A nanobody against a cytoplasmic protein from Oceanispirochaeta

The site on this Oceanispirochaeta cytoplasmic protein poses a mixed chemical problem. Acids and lysines project from its helices, while neighboring loops and strands offer exposed backbone and nonpolar patches. A binder must accommodate both, and any polar group it buries needs a partner to replace the water it sheds. All structures and outcomes here are computed predictions, untested by experiment.

The target sequence is: MKKVIIFAFQGEPVCFAHAMLNVLNMDEKGYETGLIIEGSACSLIGALNEPSHPQHKLYSKIISKGLLAGVCRACCHQMGTLEEAEAQGLPLLSDMAGHPPMEPWISKGYEVITL

The starting nanobody is: QVQLVESGGGLVQAGGSLRLSCGASGTISIFNTLGWYRQASGKQRELVASIYRDGKTDYADSVKGRFTISRDNAKNTVYLQMNSLKPEDTAVYYCKARLKADGDLLFYWGQGTQVTVSS

The predicted pose of the binder on its target:
Amino acid sequence: MKKVIIFAFQGEPVCFAHAMLNVLNMDEKGYETGLIIEGSACSLIGALNEPSHPQHKLYSKIISKGLLAGVCRACCHQMGTLEEAEAQGLPLLSDMAGHPPMEPWISKGYEVITL
Amino acid sequence: QVQLVESGGGLVQAGGSLRLSCGASGTISIFNTLGWYRQASGKQRELVASIYRDGKTDYADSVKGRFTISRDNAKNTVYLQMNSLKPEDTAVYYCKARLKADGDLLFYWGQGTQVTVSS
């Protein structure tokens, strides 16, 4: 069984859309897969939650399918989106000095891809 | 630890019907997504149908209008009703459950059940 975790670092909306599309595509192919929102991508979570946002449907699908593995707490604080992440009930991760570590995924046999 | 056990597979003629069942050892209401995948010999595994916690469903284009996914939380069971079966539907069918990912991804797979559709 193929295992892939995608860490999305880029706050550029087109880059982030590709991270979401790849996670959905891998899930459809039976991969054990998920998305971690990191870096400047943490700035997007408020806008993505608005129903009028062009990528809202993709974002909502990631969440409803349980494919969002985590969001970086420290980066949300830095981007000013921490309260929005809490209001959405997103899984805020902080185990590595306030950030989600990659190592646990590697030790579980996941391929880690950064976008 | 949750266990998923599929049943209801078998040999059926084209145009026939089968109903697959996936029994869970734990409460299925806690899962974000329950679904059926299939893998034909020599092919990649593919999603067939999903049912979410809120009751919404998704289907692969190849099965829309012929297959129906449903869940019975009281019986801890997920079903796949397969109608108008075609030889192309021949595959091993797997039940999958996904628990909320909270710093981890928790996936549970059944062992699979063979469905064979003869012409």
């Amino acid at each position: 069984m193929k295992k892939v975790i995608i860490f999305a670092f880029q706050g550029e909306p087109v880059c982030f859309a590709h991270a979401m599309l790849n996670v959905l595509n891998m899930d459809e192919k039976g991969y054990e897969t998920g998305l971690i929102i990191e870096g400047s991508a943490c700035s997007l979570i408020g806008a993505l939650n608005e129903p009028s946002h062009p990528q809202h449907k993709l974002y909502s699908k990631i969440i409803s399918k349980g494919l969002l593995a985590g969001v970086c707490r420290a980066c949300c604080h830095q981007m000013g989106t921490l309260e929005e992440a809490e209001a959405q009930g997103l899984p805020l991760l902080s185990d590595m000095a306030g950030h989600p570590p990659m190592e646990p995924w590697i030790s579980k046999g996941y391929e880690v891809i950064t976008l | 630890q949750v266990q998923l056990v599929e049943s209801g597979g078998g040999l059926v003629q084209a145009g026939g019907s089968l109903r697959l069942s996936c029994g869970a050892s734990g409460t299925i209401s806690i899962f974000n997504t329950l679904g059926w995948y299939r893998q034909a010999s020599g092919k990649q595994r593919e999603l067939v149908a999903s049912i979410y916690r809120d009751g919404k469903t998704d289907y692969a284009d190849s099965v829309k209008g012929r297959f129906t996914i449903s869940r019975d939380n009281a019986k801890n069971t997920v079903y796949l009703q397969m109608n108008s079966l075609k030889p192309e539907d021949t595959a091993v069918y797997y039940c999958k459950a996904r628990l909320k990912a909270d710093g981890d991804l928790l996936f549970y797979w059944g062992q699979g059940t063979q469905v064979t559709v003869s012409s």

Residues are numbered sequentially along each chain, not by an antibody scheme. Every swap is in the binder, and each trial is compared with the baseline, the best design so far.

Trial 1. In this model, Thr33Asn appears to leave the binder no better or worse at binding the target. In CDR1, Thr33 hydrogen-bonds to the backbone of target Lys65, whereas asparagine only grazes that residue. The bond seems to contribute little on its own, and the baseline keeps threonine.

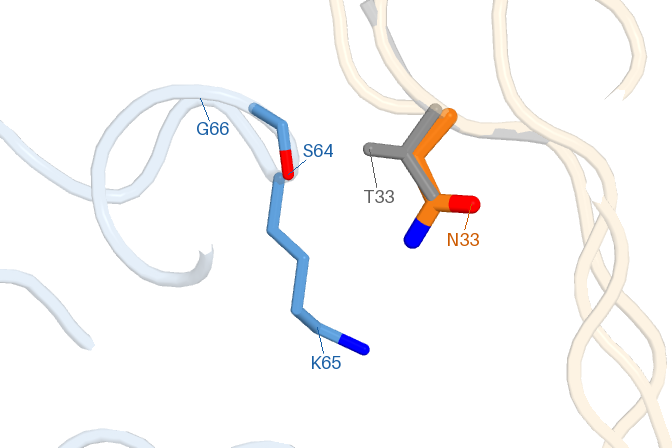
Thr33Asn near target Ser64, Lys65 and Gly66, with the old side chain gray, the new one orange and target residues blue. In every panel, a dashed line is a polar contact in that particular model; only those that persist from model to model count as bonds in the text.

Trial 2. For the Tyr52Phe and Asp102Thr variant, binding probably deteriorates sharply. Tyr52 in CDR2 rests against target Lys65, and Asp102 in CDR3 skims target Ala69 and Pro91. The variant, which loses a hydroxyl and a charge, has no reliable pose, and neither swap can be singled out.

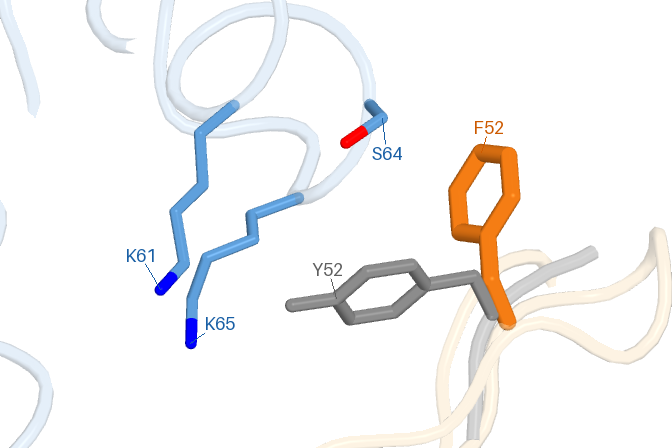
Tyr52Phe laid onto the baseline pose, near target Lys61, Ser64 and Lys65.

Trial 3. Leu105Glu is a large predicted loss for binding. This CDR3 leucine nestles among target Thr33, Gly34, Ala69, Trp105 and Tyr110. With glutamate no convincing complex forms, plausibly because a carboxylate is costly to bury in such nonpolar surroundings.

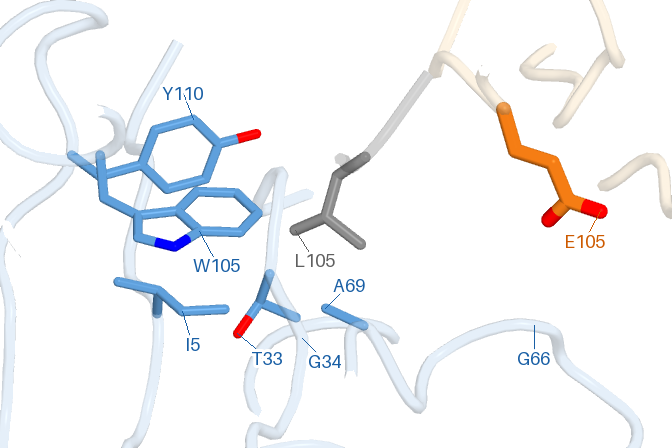
Leu105Glu laid onto the baseline pose, near target Gly34, Ala69, Trp105 and Tyr110.

Trial 4. Together, Lys96Phe and Arg98Tyr appear to leave the modelled binder far worse at binding. Both original CDR3 residues form salt bridges with target Asp27, and Arg98 also hydrogen-bonds to the backbone of target Thr33 and Lys65. Two neutral rings replace these flexible cations, and the pose becomes uncertain; either swap could be responsible.

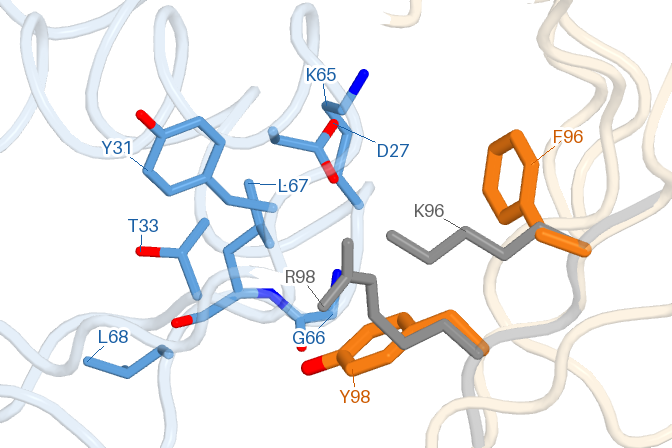
Lys96Phe and Arg98Tyr laid onto the baseline pose, near target Asp27, Thr33 and Lys65.

Trial 5. For the Lys100Ala variant, binding probably improves. The CDR3 lysine only brushes target Gly89, while alanine packs against target Gly66, suggesting that a short side chain fits this loop more closely. Framework Gln44 also gains contact with target Lys29, although Arg98 and Leu105 of the binder lose some packing. Ala100 enters the baseline.

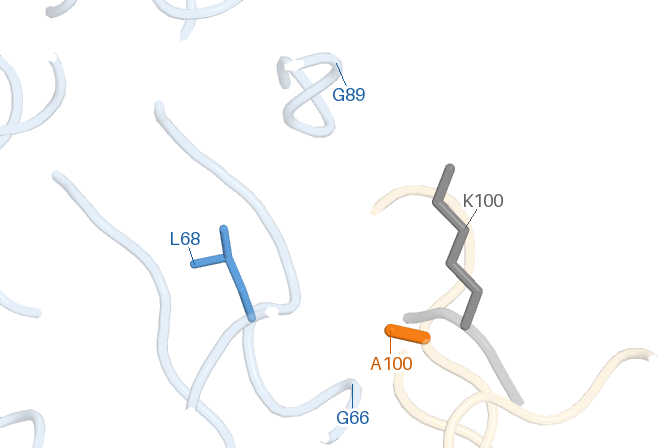
Lys100Ala near target Gly66, Leu68 and Gly89.

Trial 6. Ala100Gly with Leu105Ile is a large predicted loss. Glycine removes the methyl group lying against target Gly66 and loosens the loop, while isoleucine moves the branch point of the side chain that meets target Gly34, Ala69 and Trp105. Either change might explain why no dependable pose emerges.

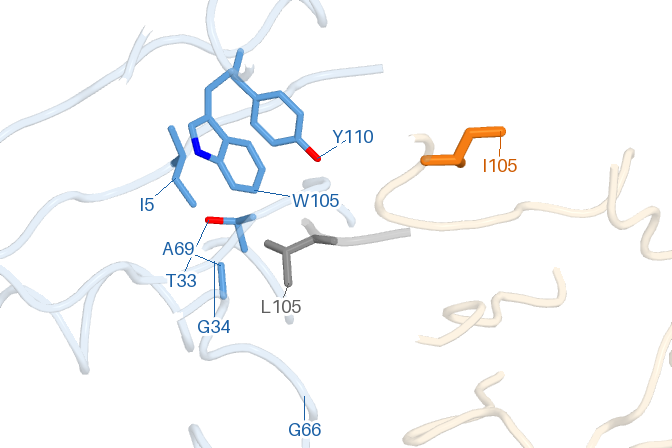
Leu105Ile laid onto the baseline pose, near target Gly34, Ala69 and Trp105.

Trial 7. In this model, Asn32Thr and Asp58Thr leave the binder much worse at binding. Asn32 in CDR1 lies against target Gly66, and Asp58 in CDR2 forms a salt bridge with target Lys61. Threonine cannot supply that charge pairing, but the failure to settle into a pose may involve both swaps.

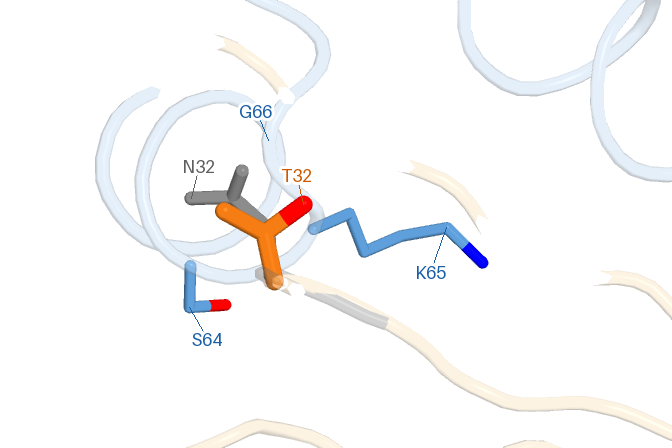
Asn32Thr near target Ser64, Lys65 and Gly66.

Trial 8. For the Lys56Thr and Lys96Tyr variant, binding probably improves. CDR2 position 56 makes no lasting contact before or after, and Tyr96 gives up the salt bridge to target Asp27 without a steady replacement. The contacts do not explain the gain, though that bridge is evidently dispensable. Both swaps join the baseline.

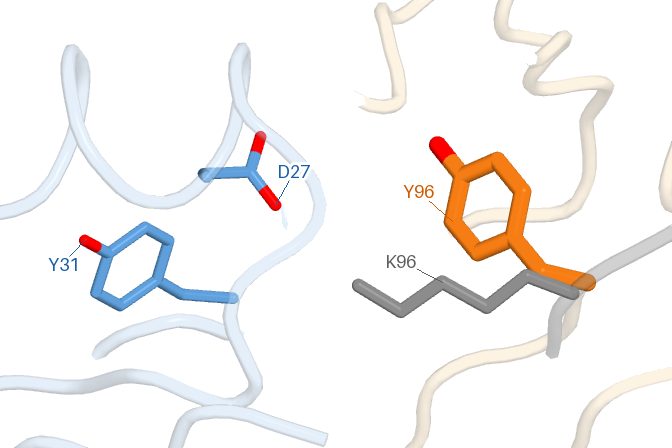
Lys96Tyr near target Asp27 and Tyr31.

Trial 9. Thr33Ala with Arg98Glu is a large predicted loss. Both original side chains hydrogen-bond to the backbone of target Lys65, and Arg98 pairs with target Asp27. The variant has no trustworthy pose. Repulsion between the new glutamate and Asp27 is a plausible cause, but is not tested alone.

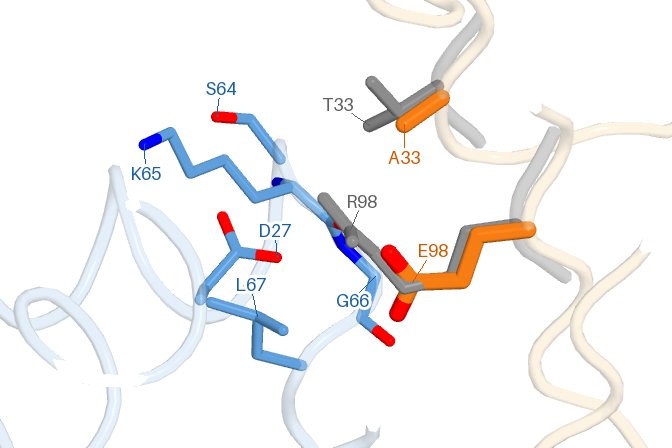
Thr33Ala and Arg98Glu near target Asp27, Lys65 and Gly66.

Trial 10. Asp58Leu appears to leave the modelled binder far worse at binding. In this baseline Asp58 only grazes target Lys61; leucine instead packs on target Glu28. The interface rearranges, and despite some new contacts, framework Tyr37 loses its hydrogen bonds to target Asp27 and Leu47 its backbone bond to Glu28. Aspartate may help hold the framework in register.

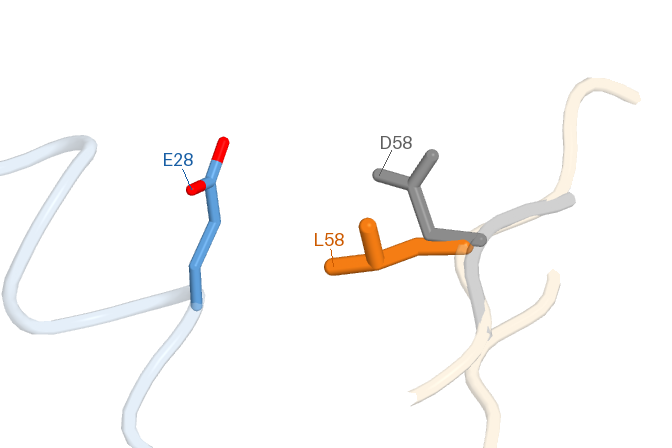
Asp58Leu near target Glu28, with the old binder laid onto the new pose.

Trial 11. For the Arg98Lys and Phe107Leu variant, binding probably deteriorates greatly. Lysine keeps the bridge to target Asp27 but loses target Lys65 and Leu67, while the smaller CDR3 Leu107 retains target Glu32 but not Thr33. Framework Tyr37, Leu47 and Trp109 each lose a hydrogen bond. Conserving charge and nonpolar character is not enough here.

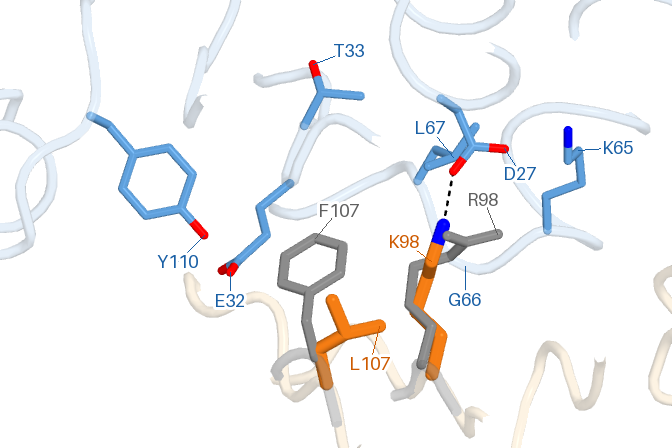
Arg98Lys and Phe107Leu near target Asp27, Glu32, Thr33 and Leu67.

Trial 12. Asp102Glu with Gly103Asn is a large predicted loss. The original CDR3 residues scarcely engage the target. Now Glu102 packs on target Leu93, and Asn103 hydrogen-bonds with target Ala69, Pro101, Trp105 and Lys108. These added contacts do not explain the result; loop strain from replacing glycine, or the cost of burying polar groups, might outweigh them.

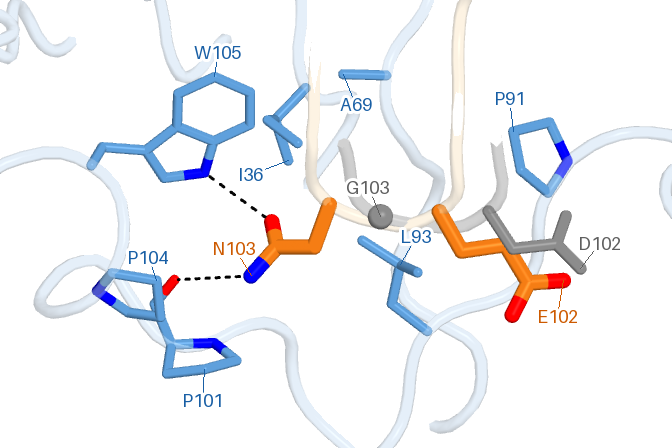
Asp102Glu and Gly103Asn near target Ala69, Leu93, Pro101 and Trp105.

Trial 13. In this model, Asn32Ser and Asp58Ile leave the binder far worse at binding. Serine shortens the side chain against target Gly66, isoleucine removes the acid near target Lys61, and no clear pose results. Trial 10 makes position 58 a suspect without clearing position 32.

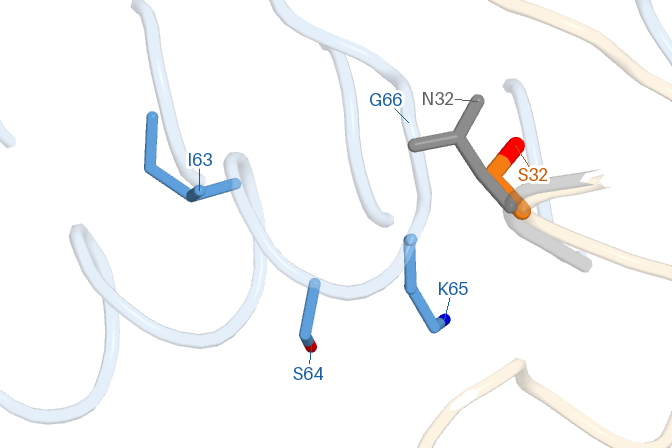
Asn32Ser near target Ser64, Lys65 and Gly66.

Trial 14. For the Asp54Ala variant, binding probably persists unchanged. Neither side chain at this CDR2 position holds a steady contact with the target, so the charge seems to matter little. The baseline stands.

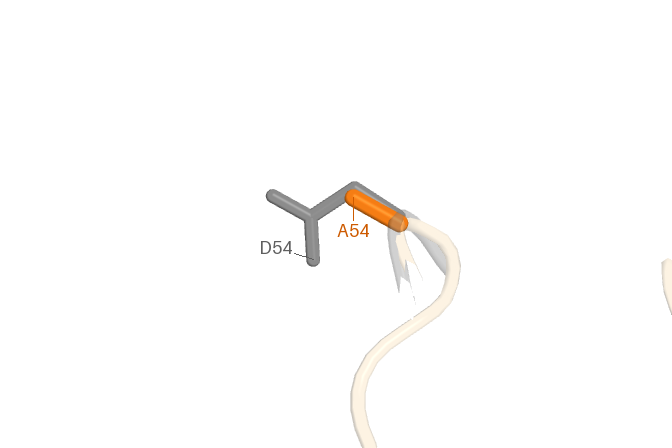
Asp54Ala, with no target residue close enough to draw.

Trial 15. Arg98Tyr, now alone, is a large predicted loss. Arginine reaches target Asp27, Leu67 and the backbone of Lys65, albeit close to that lysine's like charge. Tyrosine yields no credible pose, perhaps because its rigid ring fits poorly here. This swap could by itself account for trial 4.

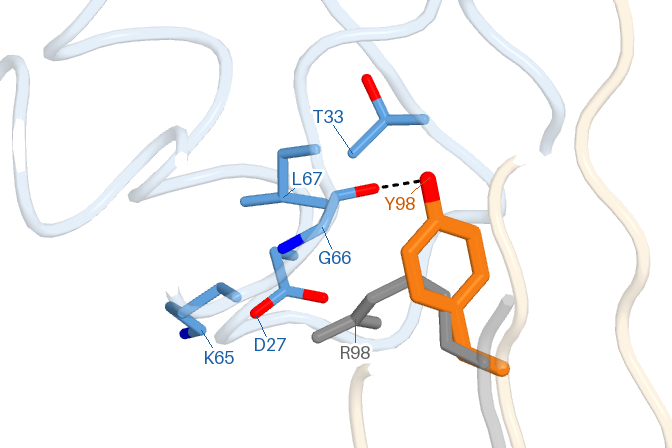
Arg98Tyr near target Asp27, Lys65, Gly66 and Leu67.

Trial 16. Asp102Asn and Phe107Tyr appear to leave the modelled binder worse at binding. Asn102 gains only glancing contact with target Pro91 and Leu93. Tyr107 still packs on target Glu32, but exchanges packing on target Thr33 for a hydrogen bond to its backbone. That bond may not repay the hydroxyl's desolvation, though the two swaps cannot be separated.

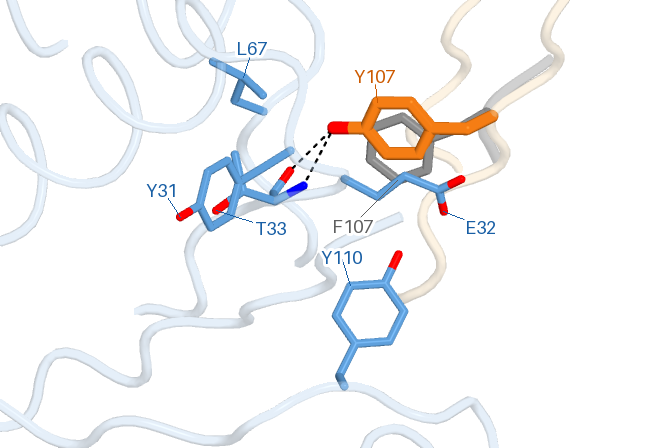
Phe107Tyr near target Glu32, Thr33 and Leu67.

Trial 17. For the Asp58Tyr variant, binding probably deteriorates sharply. A bulky ring replaces the small acid near target Lys61, and the pose becomes unreliable. Together with trial 10, this suggests that aspartate's size or charge matters more than its light contact implies.

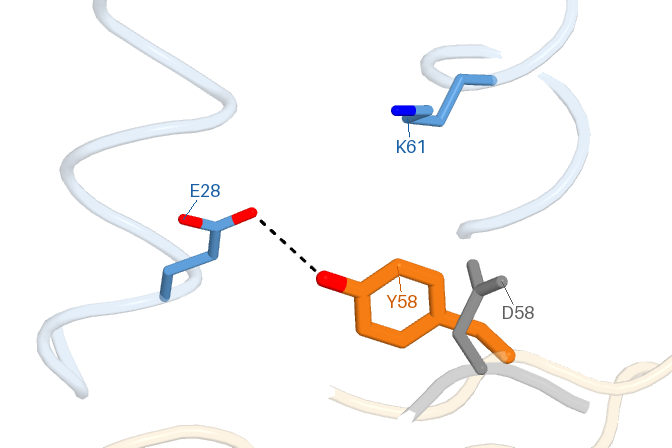
Asp58Tyr near target Glu28 and Lys61.

Trial 18. Arg98Ala with Phe107Arg is a large predicted loss. Alanine cannot reproduce arginine's reach to target Asp27 and Lys65, and a cation replaces the ring lying on target Glu32 and Thr33. Although Glu32 is a potential charge partner, no well-defined complex appears, and either swap may be the cause.

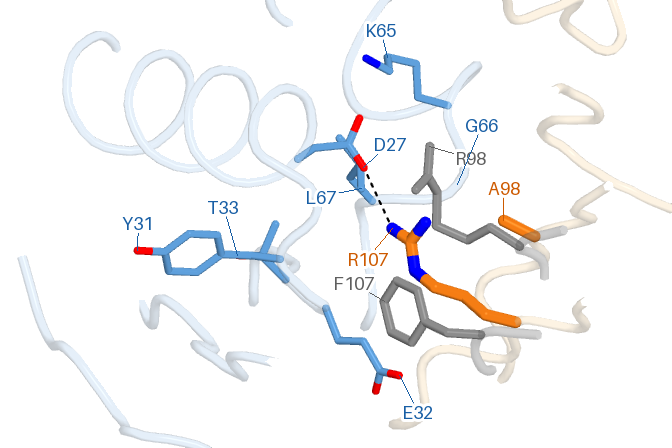
Arg98Ala and Phe107Arg near target Asp27, Glu32, Thr33 and Lys65.

Trial 19. In this model, Arg98Val and Leu106Tyr appear to leave the binder better at binding. Valine gives up the bridge to target Asp27, packs on target Gly66 and removes a positive charge from beside target Lys65. Binder Tyr96 now hydrogen-bonds to Asp27, and Tyr52 to Lys65. CDR3 position 106 has no steady contact either way. Compact packing and redistributed hydrogen bonds may compensate for the arginine, but neither swap earns the credit alone. Both are kept.

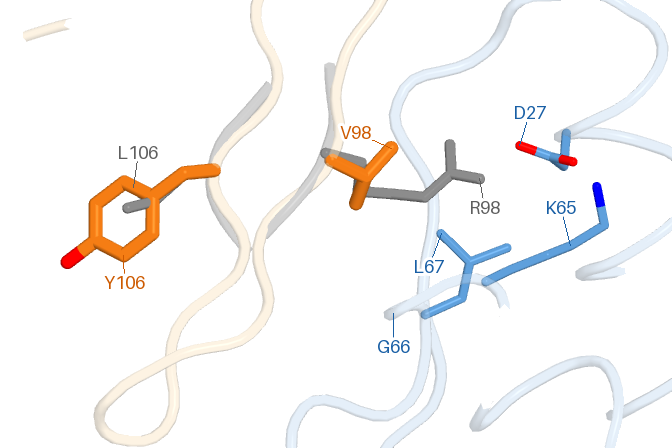
Arg98Val and Leu106Tyr near target Asp27, Lys65, Gly66 and Leu67.

The best design overall carries Lys56Thr, Lys96Tyr, Arg98Val, Lys100Ala and Leu106Tyr. It has a confidently modelled interface and is predicted to bind far better than the start.

Its sequence is: QVQLVESGGGLVQAGGSLRLSCGASGTISIFNTLGWYRQASGKQRELVASIYRDGTTDYADSVKGRFTISRDNAKNTVYLQMNSLKPEDTAVYYCYAVLAADGDLYFYWGQGTQVTVSS

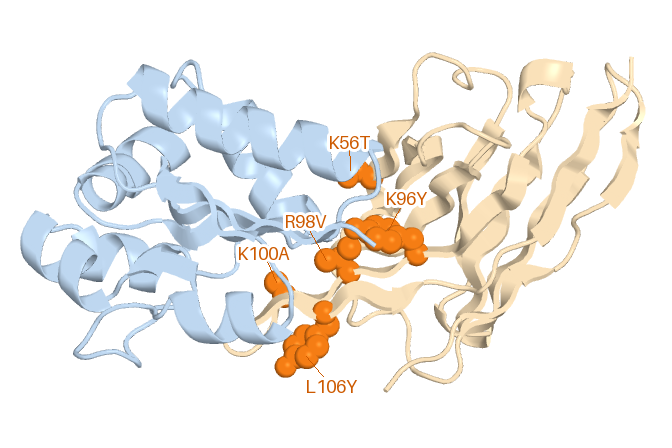
The final complex, with the target pale blue, the binder pale orange and side chains that differ from the start as orange spheres.

For this target, the predictions favor close nonpolar packing bordered by well-placed polar groups. Binder Leu105 covers target Leu67, Ala69 and Trp105, and Phe107 lies across target Glu32, Thr33 and Leu67. Compact Ala100 and Val98, the latter tested only alongside Tyr106, join Asn32 against target Gly66.

Around this core, the favored design meets target Asp27 with neutral hydrogen bonds from Tyr37 and Tyr96. Binder Thr33 and Tyr52 engage target Lys65, while Asp58 and Asp104 pair with target Lys61 and Lys108. Framework Leu47 and Trp109 add hydrogen bonds to target Glu28 and Glu32.

The predictions disfavor an acid at binder position 105, tyrosine at 98, and larger uncharged replacements for Asp58. Changes to Gly103 and Phe107 also warrant caution, although they are tested only in pairs. Every predicted gain includes the removal of a lysine or arginine, yet removing one is no guarantee: the replacement apparently has to fit as well.